# Side-chain replacements in a minibinder for a Nitrospirillum head-tail joining protein

The site on this head-tail joining protein from Nitrospirillum poses a mixed chemical problem. A greasy helical face lies beside charged and polar groups on loops and strands, so a binder must cover hydrocarbon without stranding groups that need hydrogen bonds. All structures and outcomes here are computational predictions, and none comes from an assay.

Target sequence: MPDVFDVALDALYADPNMACDGVYTPDGGAPVAVRVVWAQPDRDFSSSNGGGVTARATIARIRTSELPAAARGAALVVDGVPYQVDKPTQPGKRRREWHLELSPL

Starting minibinder, 88 residues: HTYERKRFPLEKFEIETGNATLILKGPEDGSGPLHLKITLKKDADLKKFAKSLIKTFKKAGFDVDEKSIIIDEKNRTIEFDANAPKPQ

The predicted pose of the binder on its target:
Amino acid sequence: MPDVFDVALDALYADPNMACDGVYTPDGGAPVAVRVVWAQPDRDFSSSNGGGVTARATIARIRTSELPAAARGAALVVDGVPYQVDKPTQPGKRRREWHLELSPL
Amino acid sequence: HTYERKRFPLEKFEIETGNATLILKGPEDGSGPLHLKITLKKDADLKKFAKSLIKTFKKAGFDVDEKSIIIDEKNRTIEFDANAPKPQ
């Protein structure tokens, strides 16, 4: 029996109102087309105004089914804007998604 | 006498975008039904957005409970229940 959360997640990532197209390129590897959902960070944003991307992290969500591995140093292009992957994590017990912390290239 | 603790093994999965917040709730074992609640952040047409999203879920194979659909224009929310795709 399929996991209803996996089926729902696939449906949401297919929805153009929820997700957009991106291209993930591993360092030294071939580009992979992915669907990206922009995440709002839950971090405390009011404590730092020093500028730079690390003060206001940009986080992209990508399904594990599209991206079985992710690493620091990969590139992610979304809407023509290039980013570098700084920190990949897979939150939650089921590891359904990668959360990629990004910095602009 | 032993009082059996009620277990509500519900999983909540939250997605937040620039346009919407979506919350998925359902049994942790993935058995269904799944409850969806979406709050739109933009001036988008709620009925049009709801129709599009429900169509997407039906295309994915969900049995959307038509009687569960609630569109709240005041709070800009869309809610519905969906059952998992039927076995073959």

Each variant is compared with the template, the best design up to that point. Target residues are labelled as such, and all others belong to the binder.

## Helix 1 and strand 1

Bearing T56→S, the binder is predicted to bind more strongly. In helix 1, T56 rests against target A11, whereas serine lies against target D15 and hydrogen-bonds to it. S52 also gains hydrogen bonds to target D15 and N17, and E28 a salt bridge to target R94. Removing the methyl group may let the helix settle toward these polar partners. S56 enters the template.

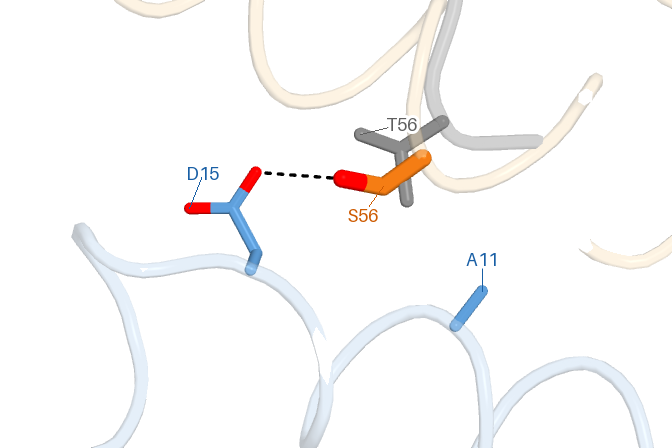
T56→S beside target A11 and D15, with the old side chain gray, the new one orange and target residues blue. In every panel, a dashed line is a polar contact in that particular model; only those that persist from model to model count as bonds in the text.

Per the model, F13→Y probably enhances recognition of the target. On strand 1, the phenylalanine touches target F5, L9 and R96. Tyrosine keeps these contacts and hydrogen-bonds to target E97, suggesting that a ring with a polar tip suits this boundary between greasy and charged surface. Y13 is retained.

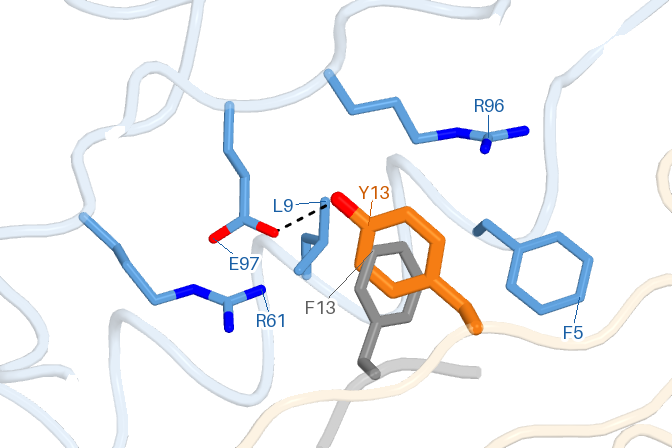
F13→Y among target F5, L9, R61, R96 and E97.

It would seem that Y13→V + E14→W + G26→L + K42→Y leaves predicted affinity lower. Valine reaches only target F5, giving up target L9, R96 and E97. L26 gains contact with target F5, while positions 14 and 42 contribute little before or after. Loss of the tyrosine is a plausible cause, though it is not isolated. The template stands.

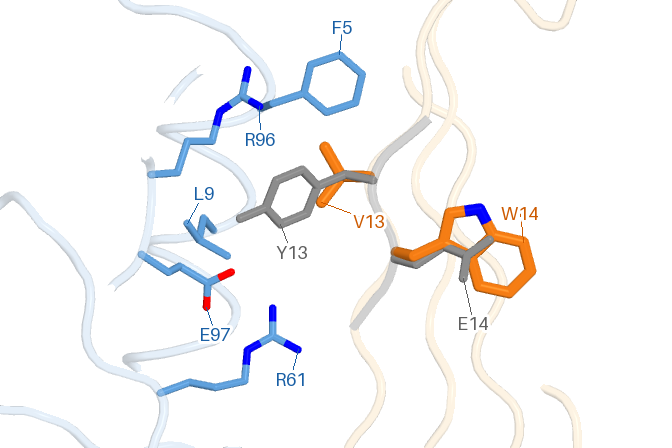
Y13→V and E14→W with target F5, L9, R61, R96 and E97.

With I15→E + E16→T + S52→Y, the binder greatly underperforms the template in the prediction. No reliable bound arrangement emerges, so new contacts cannot be described. The replacements remove the isoleucine lying against target R61 and the serine bonded to target D15 and N17, and either loss could matter.

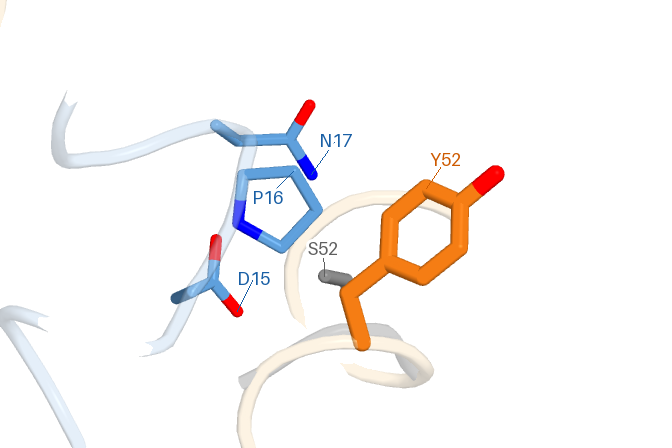
S52→Y near target D15, P16 and N17, with the variant laid onto the earlier design's pose.

Our model estimates that E16→L + G26→A + L46→I boosts binding. E16 only grazes the target, but L16 forms a main-chain hydrogen bond with the backbone of target Q40. On strand 2, alanine adds a methyl group against target F5, which glycine scarcely reaches. Position 46 remains off the interface. Either new contact could help, and all three replacements are carried forward.

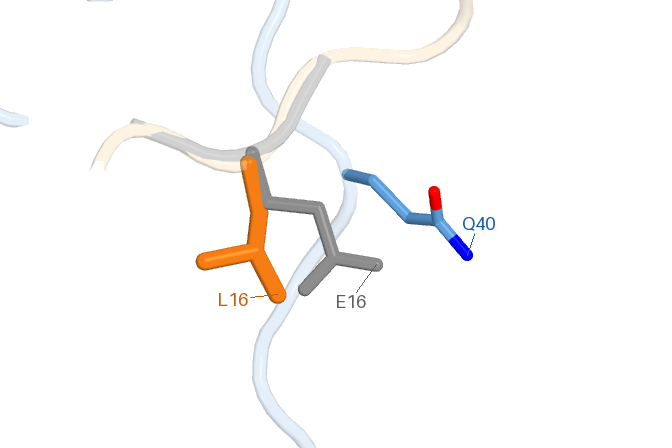
E16→L beside target Q40.

The E14→R + K41→E + S56→N + F62→L variant's predicted affinity falls sharply. R14 gains a salt bridge to target D42, and N56 still bonds to target D15. However, E41 loses the lysine's hydrogen bond to target Q40, and L62 touches target V7 and A8 without reaching target V4 as the ring does. L22 and L34 also lose nonpolar contacts. These scattered losses apparently outweigh the new ion pair.

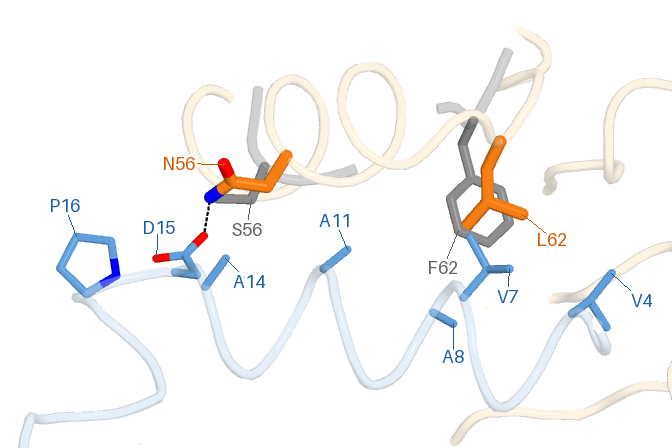
F62→L and S56→N with target V4, V7, A8, A11, A14, D15 and P16.

Bearing P9→N + L16→Y + K37→F + L53→I, the binder is expected to bind more strongly. Positions 9 and 37 make no lasting target contact, and Y16 preserves the backbone bond to target Q40. In helix 1, I53 keeps a main-chain bond to target D15 and adds packing against target D15 and M18. That closer fit may explain the gain, but no replacement is tested alone. All four join the template.

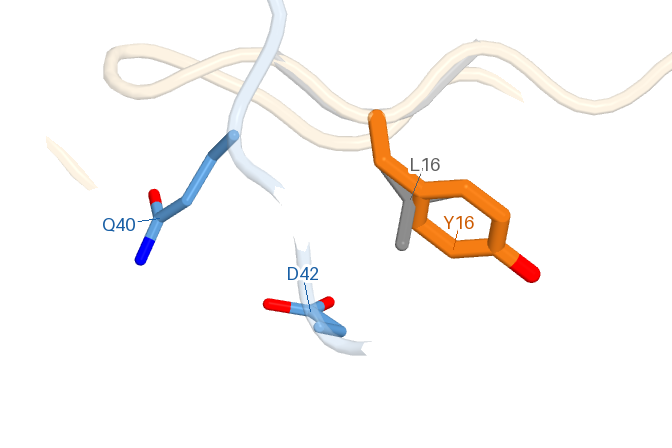
L16→Y near target Q40 and D42.

Per the model, Y13→S + S56→A + F62→V probably impairs recognition severely. S13 touches target F5 and bonds to target R61, but abandons the tyrosine's other partners. A56 cannot hydrogen-bond to target D15, and V62 retains only target V7. The backbone bond at Y16 also disappears. Shrinking three side chains together likely leaves too much surface uncovered.

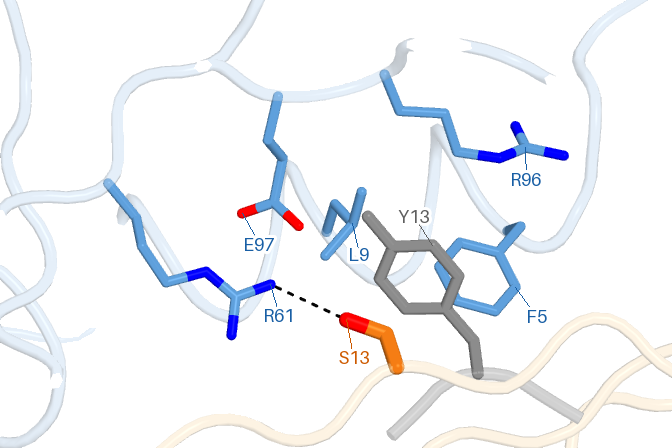
Y13→S with target F5, L9, R61, R96 and E97.

It would seem that Y13→K alone leaves predicted affinity much lower. Lysine could in principle pair with target E97, yet it touches only target F5, and E11 loses its salt bridge to target R96. A flexible cation appears to be a poor substitute for a broad ring, particularly beside an arginine.

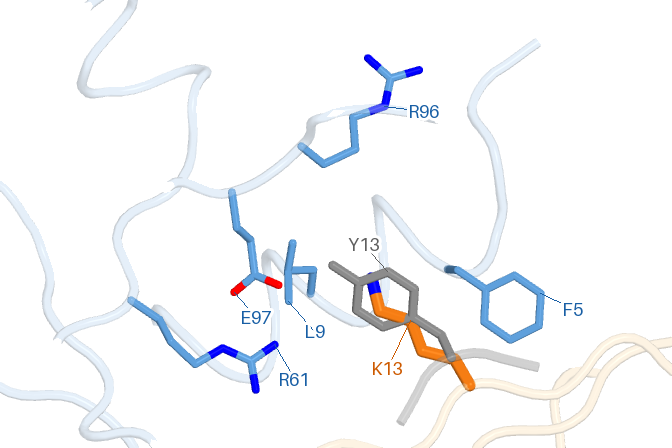
Y13→K with target F5, L9, R61, R96 and E97.

## The sheet and its flanking contacts

With L22→I, the binder performs like the template in the prediction. Both isomers sit on strand 2 against target L12 and M18, so this nonpolar patch seems to accept either branching pattern. The template keeps L22.

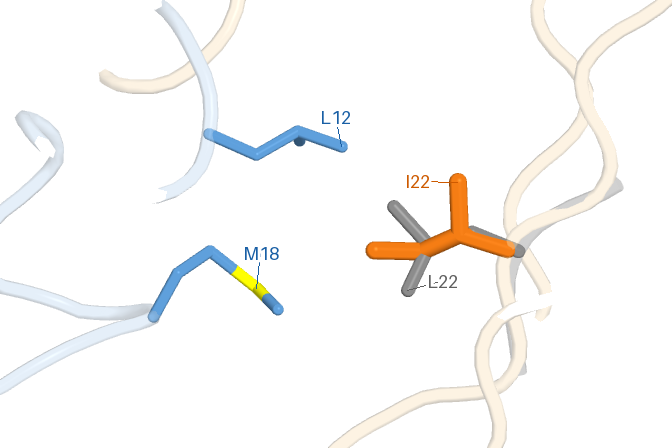
L22→I against target L12 and M18.

Our model estimates that T17→M diminishes binding. The loop threonine touches target V37, and methionine extends this contact to target M18. Meanwhile, the hydrogen bonds from K41 to target Q40 and from I53 to target D15 are lost. The longer chain may gain its contact by displacing its neighbours.

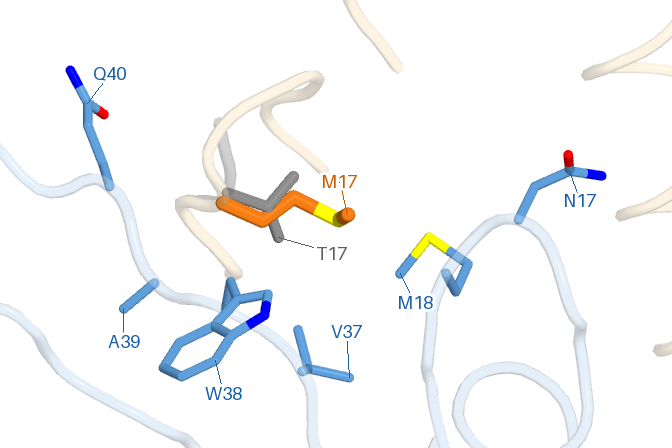
T17→M near target N17, M18, V37, W38, A39 and Q40.

The S56→R variant's predicted affinity is roughly maintained. Arginine gives up the serine's hydrogen bond to target D15, but lies along target A11, A14 and D15 and bonds to the backbone of target A14. One polar contact seems to compensate for another, so small size is not essential here. S56 stays.

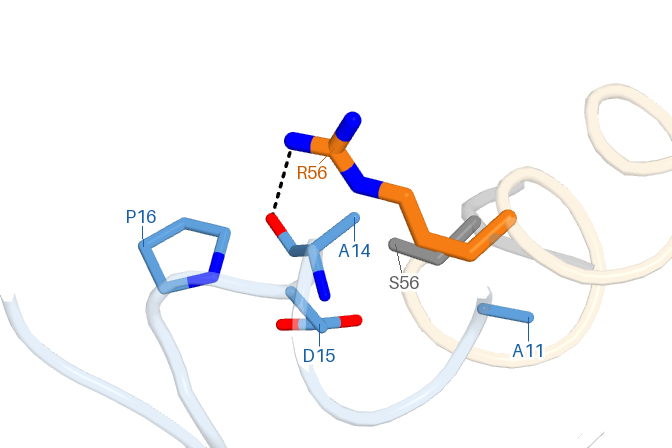
S56→R with target A11, A14, D15 and P16.

Bearing L34→I, the binder is predicted to bind far less strongly. On strand 3, leucine touches target V4 and F5, whereas isoleucine keeps only target V4. Y13 also loses contact with target F5 and R96 and its bond to target E97. Branching closer to the backbone may disturb the fit around target F5, with effects that spread across the sheet.

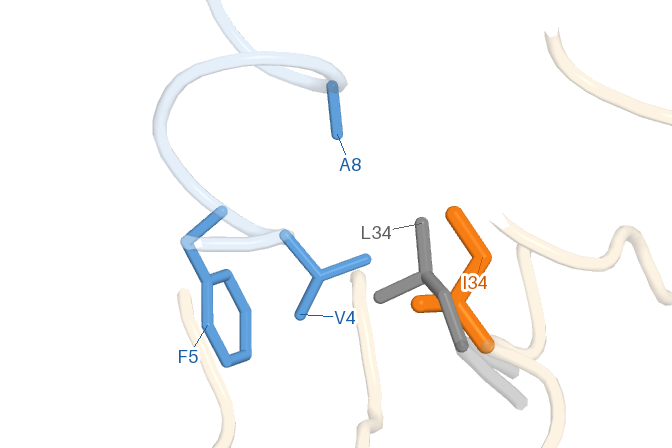
L34→I beside target V4, F5 and A8.

Per the model, E11→N + Y13→V + T17→F + F62→N probably weakens recognition greatly. Neutral N11 loses the salt bridge to target R96, and V13 again touches only target F5. F17 trades target V37 for M18, while polar N62 keeps target V7 but loses target V4 and A8. Removing two interface rings is a likely cost, although the individual effects cannot be separated.

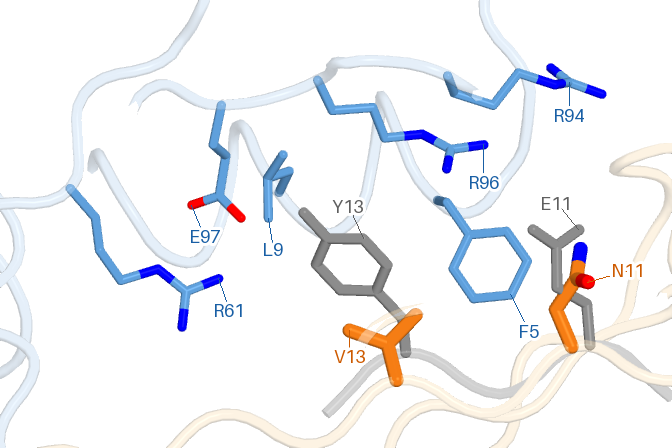
Y13→V and E11→N with target F5, L9, R61, R94, R96 and E97.

It would seem that A26→Y + L34→E + F62→Y leaves predicted affinity far lower. The binder shifts on the target. Y26 and E34 both lose target F5, and Y62 leaves target V7 and A8 for the N-terminus, bonding to the backbone of target P2 and V4. Added bulk and charge around target F5 probably suit that greasy surface poorly.

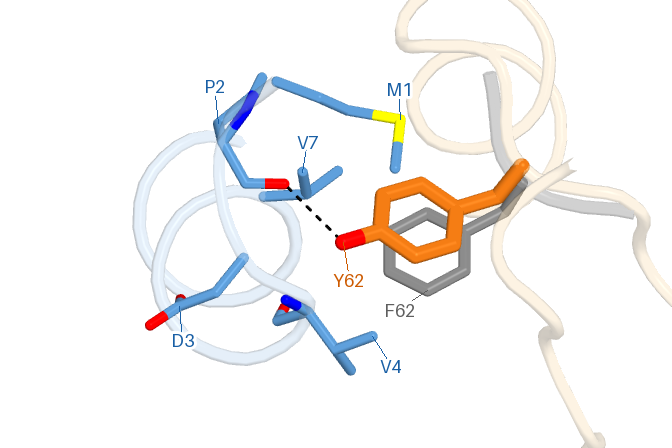
F62→Y near target M1, P2, D3, V4 and V7, with the old binder laid onto the new pose.

## Contacts from helix and strands

With F49→V, the binder is predicted to match the template. In helix 1, phenylalanine touches target N17 and M18. Valine keeps only the former, but A20 picks up target M18, which may compensate. The salt bridge from E11 to target R96 also disappears without evident cost. F49 remains.

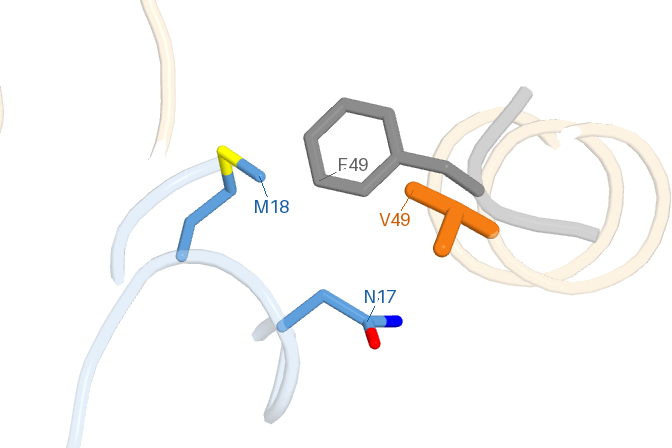
F49→V beside target N17 and M18.

Our model estimates that E11→T + Y13→S + L34→D diminishes binding greatly. The binder shifts, T11 leaves the interface, S13 retains only target F5, and D34 merely brushes target V4. All three original side chains touch target F5, so replacing them with short polar ones plausibly dismantles the cluster around it.

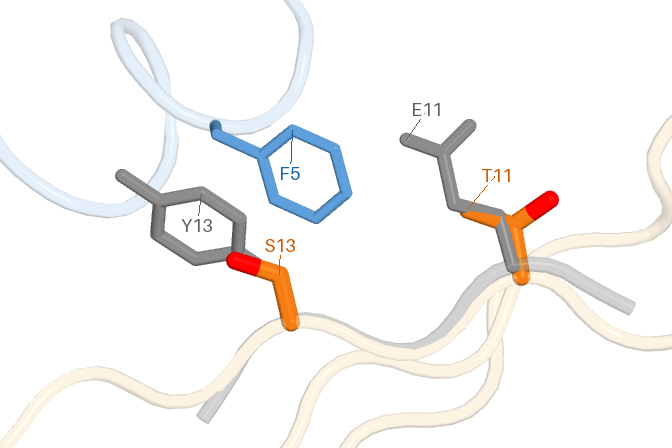
Y13→S and E11→T near target F5, with the old binder laid onto the new pose.

The I15→L variant's predicted affinity drops steeply. Isoleucine on strand 1 lies against target R61, whereas leucine contacts target M18 instead. Y13 again loses target F5, R96 and E97 contacts. Since the two isomers are similarly greasy, shape is the likely issue: the β-branched side chain may hold the strand where Y13 can reach its partners.

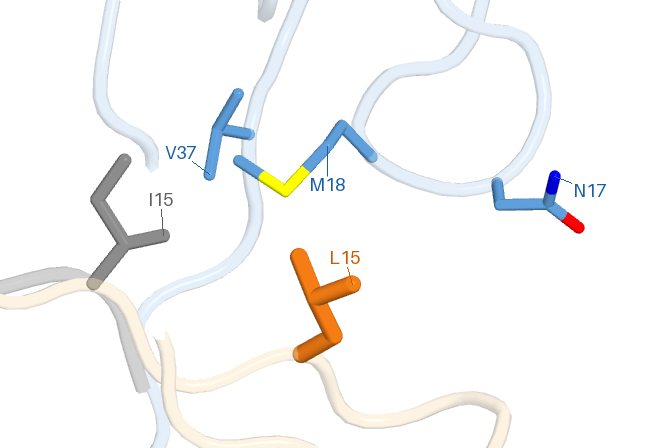
I15→L near target N17, M18 and V37, with the old binder laid onto the new pose.

Bearing Y16→E + K25→D + K41→Y + F57→I, the binder is expected to bind less strongly. E16 and Y41 each lose a hydrogen bond to target Q40, while position 25 stays marginal. In helix 1, F57 spans target A8, A11 and L12, but isoleucine touches only target A8. Both the lost bonds and the reduced coverage could contribute.

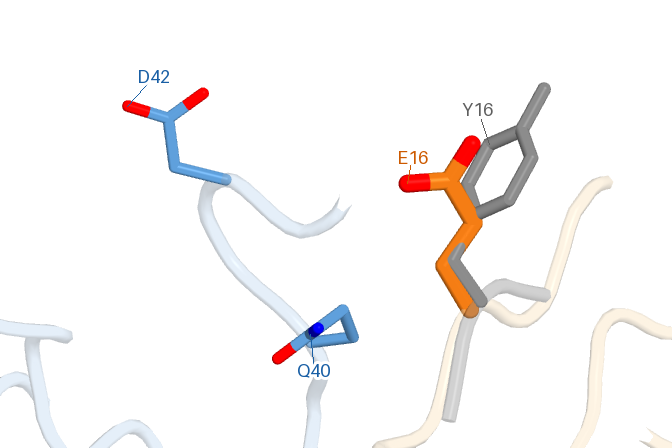
Y16→E near target Q40 and D42.

## What the target asks of a binder

The best design carries P9→N + F13→Y + E16→Y + G26→A + K37→F + L46→I + T56→S + L53→I. It is predicted to bind far better than the starting design, with a confidently modelled interface.

Final sequence: HTYERKRFNLEKYEIYTGNATLILKAPEDGSGPLHLFITLKKDADIKKFAKSIIKSFKKAGFDVDEKSIIIDEKNRTIEFDANAPKPQ

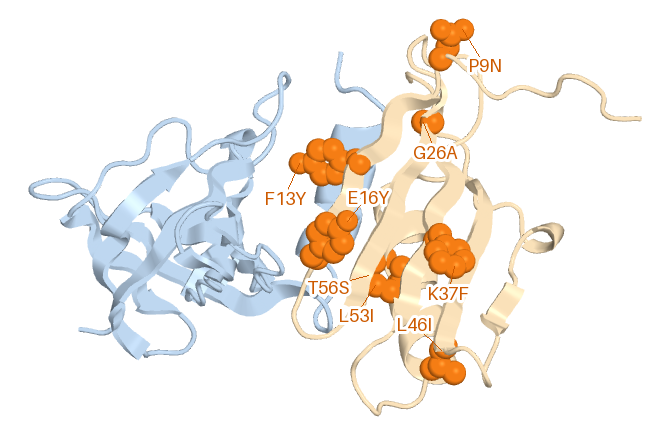
The final complex, with the target pale blue, the binder pale orange and side chains that differ from the start as orange spheres.

The predictions favor a closely fitted cluster around target F5. Tyrosine at 13 covers nonpolar surface while bonding to target E97, leucine at 34 spans target V4 and F5, and isoleucine at 15 rests on target R61. Phenylalanines at 57 and 62 cover the rest of the helical face, and alanine at 26 adds a small contact, although these three are tested only in combinations.

At the polar edge, the predictions favor hydrogen bonding, with serines at 52 and 56 facing target D15 and a backbone bond from position 16 to target Q40. Arginine serves about as well at 56. Position 22 accepts leucine or isoleucine, and position 49 phenylalanine or valine.

The replacements to avoid, on these predictions, are lysine at 13, methionine at 17 and the seemingly conservative isomer swaps at 15 and 34. Small residues at 13, acids at 34 and departures from phenylalanine at 62 appear only in combinations predicted to bind less well, and so also warrant caution.